# Reshaping a minibinder against a Bacillus SIS domain protein

The target is a Bacillus protein containing an SIS (sugar isomerase) domain.

Target sequence: MIRPFFLCKKVFQANISALKDSFQLLNPEDVEKAIQIIHEAKRLEFYGSGGSGLIATDAFHKFMRTGINCIVHTDSHFQAMSAGLLDQHSTVIGISHSGRNKDLLDAMKTAKEKGAKTIGITSYQRSPLSQLADVTLYTSTQETAFRTEAMSARLAQLTVIDVLYFALAHLRQQETLTNLKQMRETISQKKKGCNGFKNKFFY

The site was a helical surface running from Tyr165 to Lys192, with Arg65 alongside. It offered aromatic rings at one end, aliphatic side chains in the middle and mostly basic residues toward the other end. The binder, 77 residues long, lay against it with helices 1 and 3.

Starting binder sequence: SHEEAEDNRIFDKVIDLFQQIGQTYSRYEEPGAKAEARALIQEAEAEIYKIRDPDIRALLLDNLEFYQNMFFILFGN

Computed backbone of the complex, before any changes:
Amino acid sequence: MIRPFFLCKKVFQANISALKDSFQLLNPEDVEKAIQIIHEAKRLEFYGSGGSGLIATDAFHKFMRTGINCIVHTDSHFQAMSAGLLDQHSTVIGISHSGRNKDLLDAMKTAKEKGAKTIGITSYQRSPLSQLADVTLYTSTQETAFRTEAMSARLAQLTVIDVLYFALAHLRQQETLTNLKQMRETISQKKKGCNGFKNKFFY
Amino acid sequence: SHEEAEDNRIFDKVIDLFQQIGQTYSRYEEPGAKAEARALIQEAEAEIYKIRDPDIRALLLDNLEFYQNMFFILFGN
Repeated sequence: MIRPFFLCKKVFQANISALKDSFQLLNPEDVEKAIQIIHEAKRLEFYGSGGSGLIATDAFHKFMRTGINCIVHTDSHFQAMSAGLLDQHSTVIGISHSGRNKDLLDAMKTAKEKGAKTIGITSYQRSPLSQLADVTLYTSTQETAFRTEAMSARLAQLTVIDVLYFALAHLRQQETLTNLKQMRETISQKKKGCNGFKNKFFY
Repeated sequence: SHEEAEDNRIFDKVIDLFQQIGQTYSRYEEPGAKAEARALIQEAEAEIYKIRDPDIRALLLDNLEFYQNMFFILFGN
């Protein structure tokens, strides 16, 4: 029987190592290039499935505040359909731990053929995703025997998303503040529409 | 209403404070930027709690969290 606190130590060590290794893998020039590509996008789409879908959804929720028109697709059919409608003003961020998810690769190839810029986030330096994307940000080394596919990769990918988000949110501060003013107006209009049935439910 | 007009005035002040905080972050290497940012964050928080509408207050508190997180990233505690 594995002692629970021994398991606790091992899980924490794996996650800490994944973050340290990911920092060592991140190329400053690729990070800056990814930030610029996102900043120039008129439409930003996040693709990821399964556990990577959670990371893509987290990114979408954060980037909504930057003023960039963005959406997330965690279903491979919607990824494929949406990718087919993109253009040169679009950017796709594809998230795949293995970098080998065929449906994601097909959607990103379609997006690239439509002129969209493509950014990959993956744990594998030599993968189909890294060969396909215009820029790839790496989150863990494939050389470590202790990498866990889902757990450690998720934390490293969330950290890369945070880097991109804080950089973009600061760079695009005026759009963020404008969105706040719009949200205030929307909240006020919603309350006026509910005044005939006013009660504490509509907090 | 008077209360809505007051909340709107405070909201606009908080937006201006957020913009000033962001400007200090662009100058993060300059002496005094940390102290200026901290004072502005404290002022913004105090102003937000004067807002009576709980939904507007919650919206601004959520966004204050971004500035607090950025402060920690750039300056530490």

All structures and changes in binding described here were computed, and none was measured in the lab. Each trial made its replacements in the current lead, initially the starting design, and was compared with it. Replaced residues always belong to the binder, and the partners they touched belong to the target.

## The aromatic patch and the edges of helix 1

Trial 1 made the replacements Phe66Tyr and Asn69Ser in helix 3. Phe66 had rested against the target's Tyr165, Phe166 and Ala169, and Asn69 against Phe166. Computed binding stayed about level, and the starting design was kept. Both new residues preserved those contacts, and the tyrosine added a hydrogen bond to the backbone of target His170. There was apparently room for a hydroxyl, but little to gain from it.

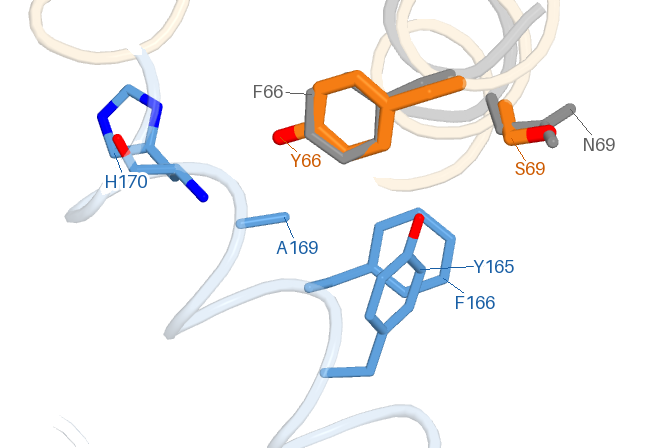
Phe66Tyr and Asn69Ser beside Tyr165, Phe166, Ala169 and His170, with old side chains in gray, new ones in orange and target residues in blue. Throughout, dashed lines are the polar contacts of just the one model drawn; the discussion ignores those that don't recur across predictions.

Trial 2 combined Glu4Asp, Asn8Tyr and Met70Glu. Glu4 had grazed target Ser188 and Lys192, Asn8 had brushed Arg184, and Met70 had lain against Phe166 and His170. The predicted effect was strongly negative, and the model could no longer place the binder reliably. Forcing a carboxylate against an aromatic face is a plausible cause, since the charge must shed water, though the bulky Tyr8 may have contributed.

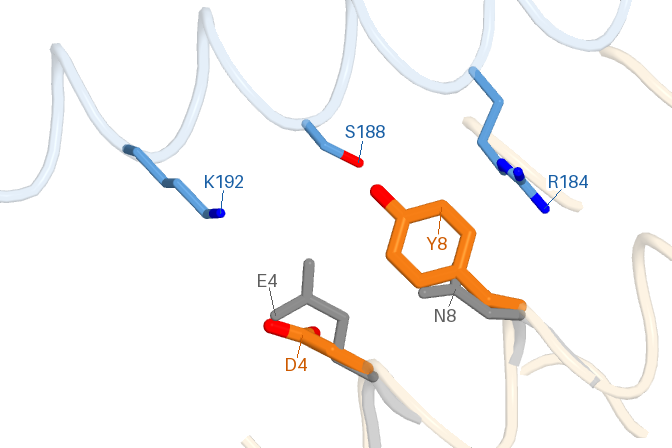
Asn8Tyr and Glu4Asp near target Arg184, Ser188 and Lys192, with the variant laid onto the earlier design's pose.

Trial 3 introduced Asn8Gln and Gln23Leu, at helix 1 positions that only skimmed target Arg184 and Gln173, respectively. The modelled interface was essentially unchanged in quality. The longer Gln8 hydrogen-bonded to Arg184 and leaned against it, while Leu23 found no lasting partner. However, binder Asp12 lost its salt bridge to Arg184, and binder Ile15 left Lys181, so the gains and losses may have cancelled.

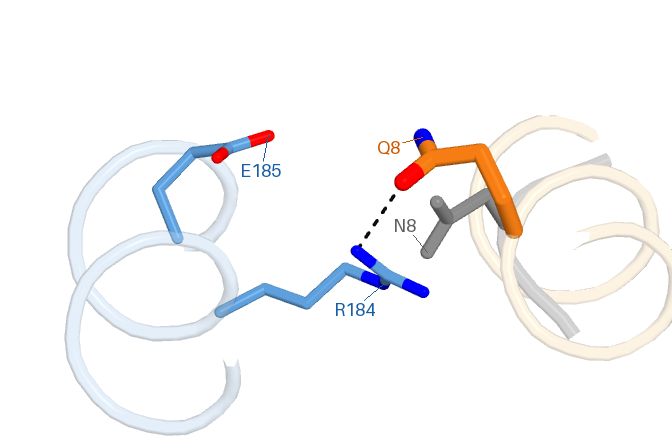
Asn8Gln beside target Arg184 and Glu185.

Trial 4 paired Asn63Gln with Met70Phe. Asn63 had touched target Leu180, and Met70 had covered Phe166 and His170. The pair was predicted to improve binding, and this design became the current lead. Both residues kept their partners, and binder Asp55 gained contact with target Ile187. A rigid phenyl ring probably suits two aromatic neighbours better than a flexible methionine does, although the longer Gln63 could share the credit.

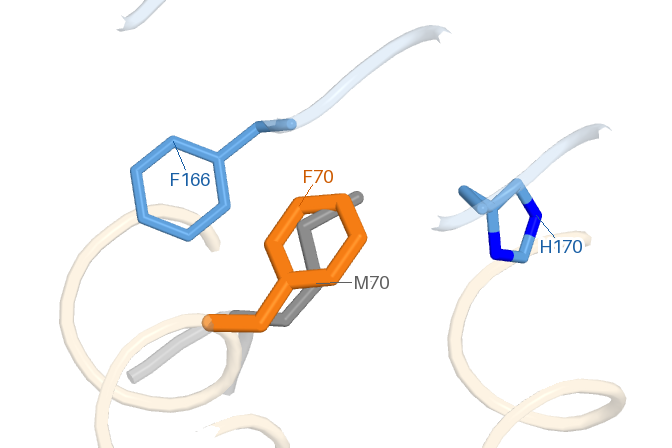
Met70Phe against target Phe166 and His170.

In trial 5 the replacements were Gly22Glu, Tyr25Leu and Phe66Trp. Gly22 had been at the fringe of target His170 and Gln173, Tyr25 had just reached His170, and Phe66 had sat on Tyr165, Phe166 and Ala169. Computed binding went down. Trp66 spread onto His170 and Gln173, and Glu22 hydrogen-bonded to His170 and touched Gln173. Leu25 fell out of reach, and binder Ser26 lost its hydrogen bond to His170. Two enlarged side chains may have crowded this corner, despite the added contacts.

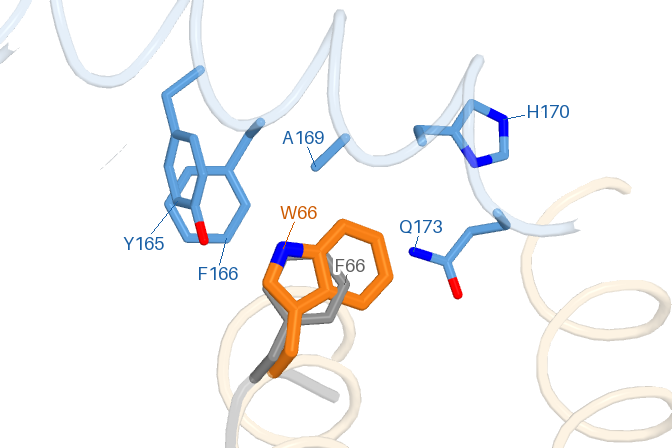
Phe66Trp among target Tyr165, Phe166, Ala169, His170 and Gln173.

## Helix 3 and the surface from Arg65 to Lys191

Trial 6 brought in Asp62Glu, Leu64Phe and Asn69Gln. Asp62 had formed a salt bridge with target Arg65, while neither Leu64 nor, in the current lead, Asn69 consistently touched the target. The modelled interface improved, and all three were carried forward into a new current lead. Glu62 kept the bridge and also lay along Arg65, Gln69 reached Phe166, and Phe64 stayed clear of the target. Binder Phe18 and Asp55 slipped off Leu180 and Ile187, respectively. The extra methylene at 62 and 69 may have helped span the gap, but an indirect effect of Phe64 cannot be excluded.

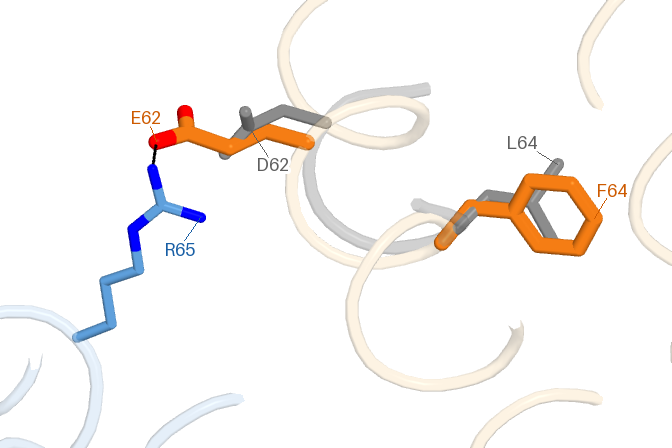
Asp62Glu and Leu64Phe, shown with target Arg65.

Trial 7 tested Asp12Pro and Phe70Leu. Asp12 had been paired with target Arg184, and Phe70 had rested on Phe166 and His170. These changes were predicted to impair binding. Leu70 retained both partners but offered no ring. Pro12 hardly reached Arg184, binder Asn8 switched from leaning on that arginine to hydrogen bonding with it, and binder Ile15 left Lys181. Proline lacks the amide hydrogen a helix needs, so it may have distorted helix 1 as well as removing the salt bridge.

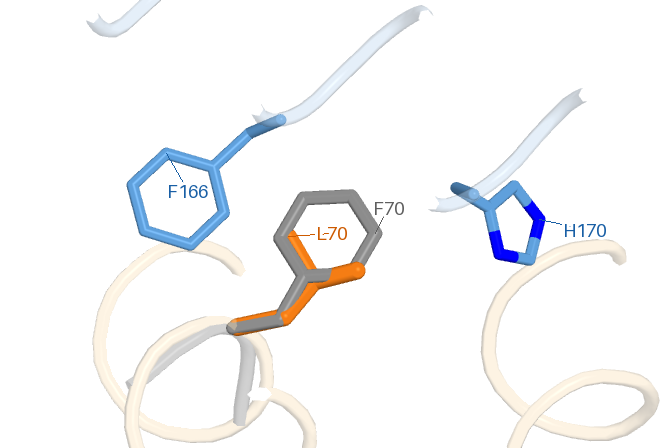
Phe70Leu against target Phe166 and His170.

Trial 8 made Phe11Arg and Phe70Tyr. Phe11 had nestled among target Leu180, Lys181 and Arg184, while Phe70 had faced Phe166 and His170. Computed binding fell steeply, and no dependable binding mode emerged. Arginine at 11 would trade a ring suited to the nonpolar stems of lysine and arginine for a charge that repels their tips. That seems the likelier problem, but the hydroxyl at 70 was never tested separately.

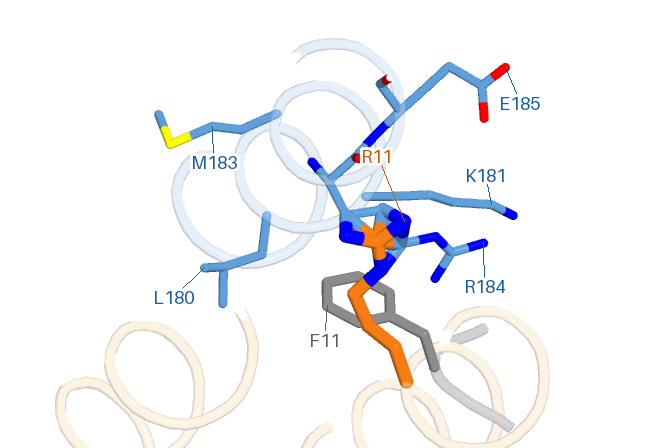
Phe11Arg beside target Leu180, Lys181, Met183, Arg184 and Glu185.

Trial 9 combined Asp53Asn, Asp55Ile and Glu62Leu. Asp53, in the loop before helix 3, and Asp55 had both made salt bridges with target Lys191, and Glu62 had paired with Arg65. The predicted effect was negative. Asn53 disengaged, Ile55 only brushed Ile187, and Leu62 only brushed Arg65, although binder Phe66 gained His170. Removing so much negative charge opposite basic residues probably cost more than the nonpolar side chains returned.

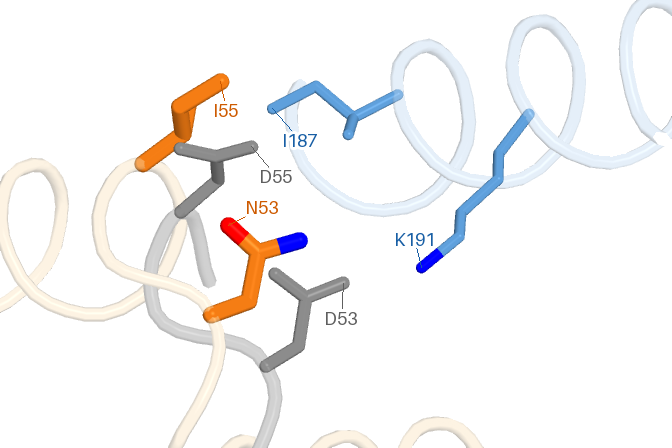
Asp55Ile and Asp53Asn near target Ile187 and Lys191.

Trial 10 joined Gln63Arg with Phe70Met, a return to the starting residue. Gln63 had touched target Leu180, and Phe70 had covered Phe166 and His170. The modelled interface deteriorated sharply. Arg63 kept Leu180, reached Thr176 and hydrogen-bonded to the backbone of Ala169, while Met70 held the same partners as the ring had. The contacts alone do not explain the drop. Partly burying a positive charge near target Arg65 may have compounded the loss of the ring.

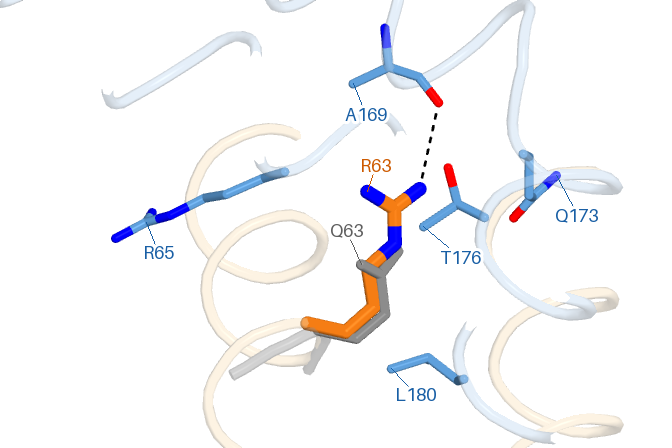
Gln63Arg among target Arg65, Ala169, Gln173, Thr176 and Leu180.

Trial 11 introduced Glu4Asp and Phe66Ile. In the current lead, Glu4 had a salt bridge to target Lys192, and Phe66 spanned Tyr165, Phe166 and Ala169. Computed binding declined. The shorter Asp4 lost its partner, and Ile66 touched Arg65 and Tyr165 but gave up Phe166 and Ala169. A compact, branched side chain probably could not cover this patch as a flat ring did, though the lost bridge clouds the attribution.

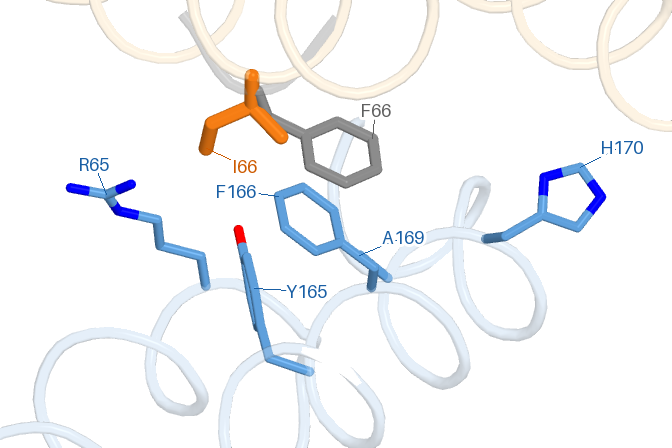
Phe66Ile beside target Arg65, Tyr165, Phe166, Ala169 and His170.

Trial 12 made Glu62Gln and Gln69Asp, at positions that had engaged target Arg65 and Phe166, respectively. The predicted effect was neutral, and the current lead was retained. Gln62 let go of Arg65, Asp69 still touched Phe166, and binder Phe66 picked up His170. Both positions seemed to accept other polar residues, which argued against the Arg65 salt bridge being essential.

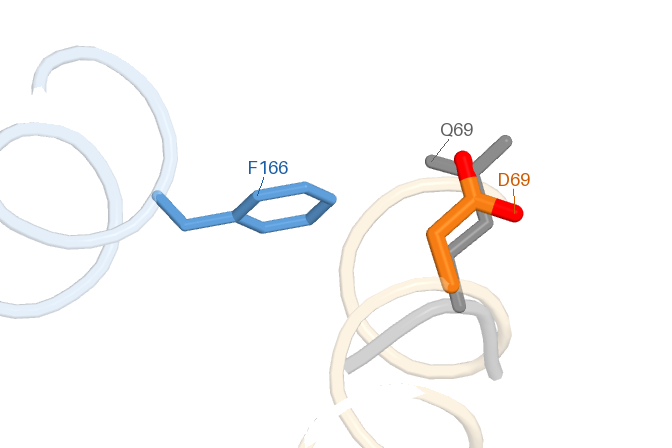
Gln69Asp next to target Phe166.

## Helix 1 and the polar rim

Trial 13 paired Asp12Glu with Ile15Phe. Asp12 had bridged to target Arg184, and Ile15 had fitted between Leu177, Leu180 and Lys181. The replacements were predicted to impair binding. Glu12 formed salt bridges with both Lys181 and Arg184, but Phe15 lost Leu180, which binder Phe18 now touched, and binder Asn8 came away from Arg184. The ring may have fitted this spot less closely than isoleucine, and the added charge pairing brought no net benefit.

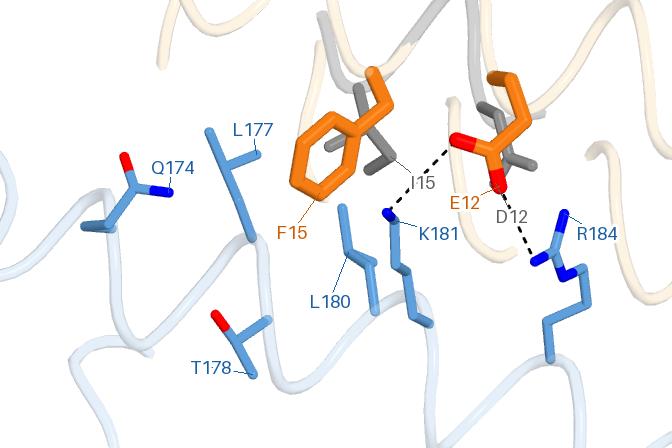
Ile15Phe and Asp12Glu beside target Leu177, Leu180, Lys181 and Arg184.

Trial 14 applied Asp12Glu and Ile15Phe to the current lead again, this time with Glu62Leu, replacing the binder's salt bridge partner for target Arg65. Computed binding dropped a long way. Glu12 and Phe15 made the same contacts as before, and Leu62 lay against Arg65 with no charge to offer. The comparison with trial 13 isolated leucine as an added cost in this background. Since glutamine had been tolerated, the likely trouble was a nonpolar group beside the arginine, more than the missing bridge.

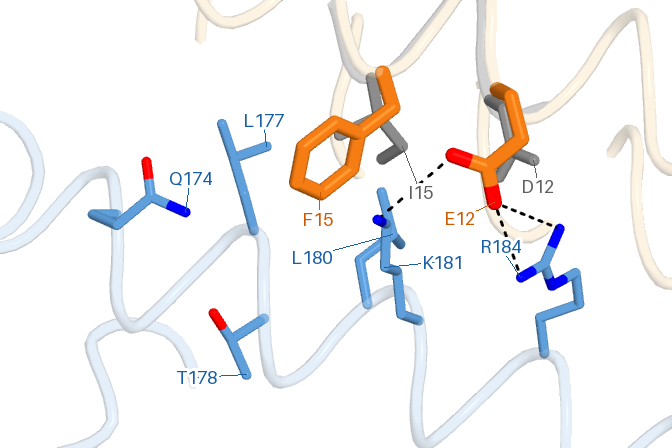
Ile15Phe and Asp12Glu in the variant also carrying Glu62Leu, shown with target Leu177, Leu180, Lys181 and Arg184.

Trial 15 combined Glu4Asp, Lys13Asn and Ser26Asp. Glu4 had paired with target Lys192, Lys13 had no regular partner, and Ser26 had hydrogen-bonded to His170. Predicted binding hardly moved. Asp26 preserved the hydrogen bond, Asn13 stayed off the target, and Asp4 again lost Lys192. Elsewhere, binder Glu65 paired with target Arg65, and binder Phe66 reached His170. Those gains may have compensated, but the result suggested that Phe66Ile had been the main liability in trial 11.

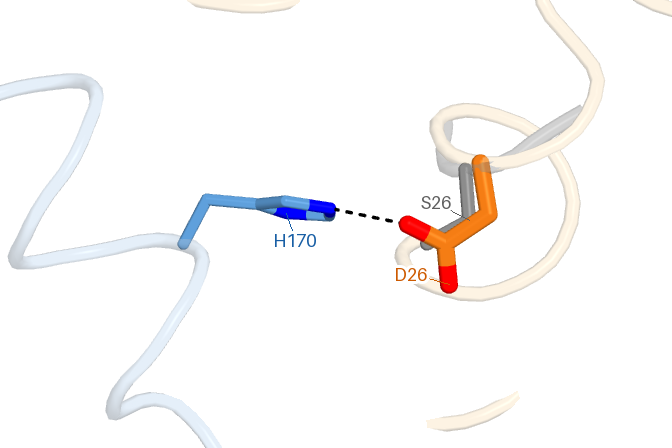
Ser26Asp next to target His170.

Trial 16 made Phe11Tyr and Phe18Asn. Phe11 had sat among target Leu180, Lys181 and Arg184, and Phe18 against Leu177. The predicted effect was severely negative, leaving the binder's position on the target uncertain. Both changes added polarity to the nonpolar face of helix 1. A buried hydroxyl at 11, the loss of the ring at 18, or both could have been responsible.

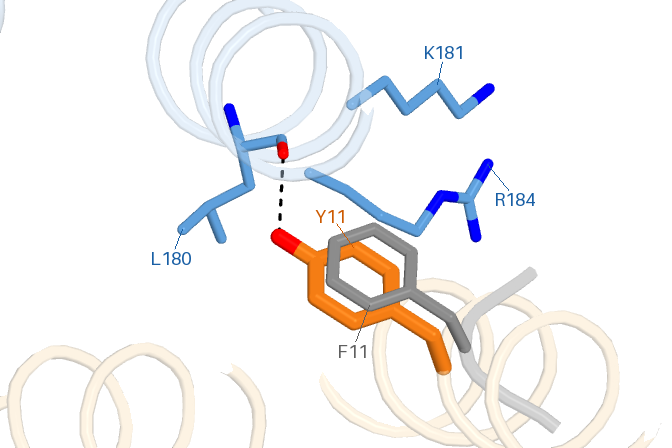
Phe11Tyr beside target Leu180, Lys181 and Arg184.

Trial 17 introduced Phe18Tyr and Gly22Ser. Phe18 had leaned on target Leu177, and Gly22 had been in marginal contact with His170 and Gln173. The modelled interface was about as good as before. Tyr18 kept Leu177 and Ser22 settled against Gln173, while binder Gln19 lost its hydrogen bond to Gln174. Position 18 apparently accepted a hydroxyl as long as the ring remained, and position 22 had room for a small side chain.

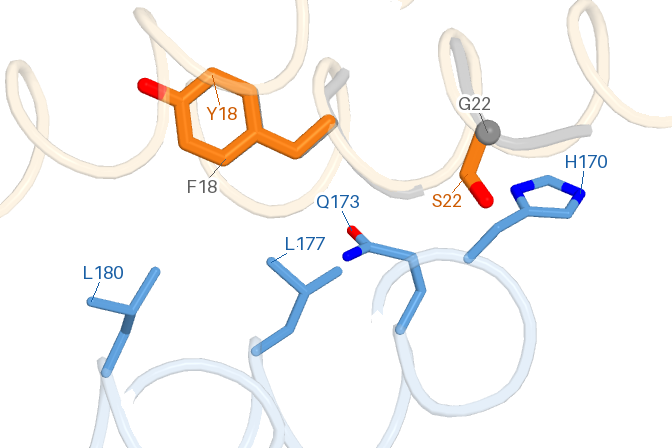
Phe18Tyr and Gly22Ser near target His170, Gln173, Leu177 and Leu180.

Trial 18 tested Glu4Gln and Glu62Lys, replacing the partners of target Lys192 and Arg65, respectively. Computed binding was much the same, so the current lead stood. Gln4 only grazed Lys192, and Lys62 made no persistent contact with the target. A flexible lysine could presumably turn toward solvent, and both salt bridges appeared dispensable.

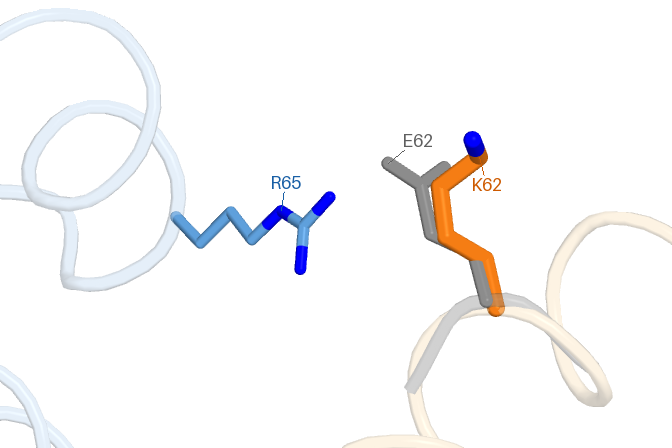
Glu62Lys near target Arg65.

## The whole interface

The best design overall came from trial 6 and carried Asp62Glu, Asn63Gln, Leu64Phe, Asn69Gln and Met70Phe, all in helix 3. Its predicted binding was far better than that of the starting design, and its interface was modelled with confidence.

Final binder sequence: SHEEAEDNRIFDKVIDLFQQIGQTYSRYEEPGAKAEARALIQEAEAEIYKIRDPDIRALLLEQFEFYQQFFFILFGN

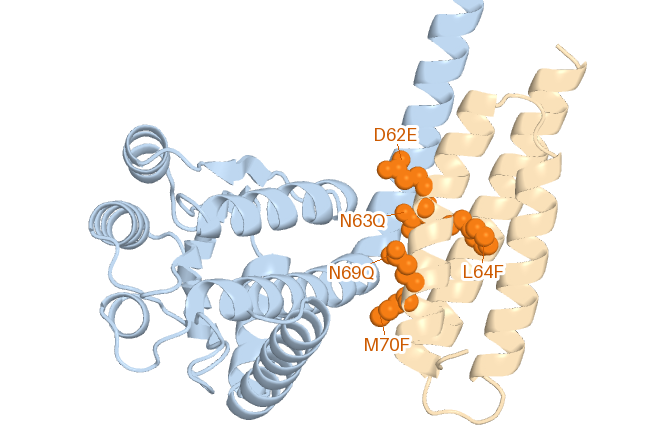
The final complex, with the target in pale blue, the binder in pale orange and side chains that differ from the start as orange spheres.

The predictions favored two nonpolar anchors, though replacements came in groups and most single assignments remain inferences. On helix 3, the target's Tyr165, Phe166, Ala169 and His170 were best served by phenylalanines at binder positions 66 and 70, with tyrosine acceptable at 66. On helix 1, binder Phe11, Ile15 and an aromatic residue at 18 covered target Leu177, Leu180 and the stems of Lys181 and Arg184. Binder Ile56, Leu59 and Ile73 added nonpolar contact but were never varied.

Around these anchors, the predictions favored keeping binder Asp12 opposite target Arg184, Asp53 and Asp55 opposite Lys191, and a neutral glutamine at 63 against Leu180. Binder positions 4, 26, 62 and 69 accepted more than one polar residue.

The predictions argued against charge or added polarity at binder positions 11 and 70, proline at 12, phenylalanine at 15, asparagine at 18, leucine at 62, arginine at 63, isoleucine at 66 and extra bulk around target His170. Close, chemically matched packing appeared to matter more than additional hydrogen bonds or salt bridges.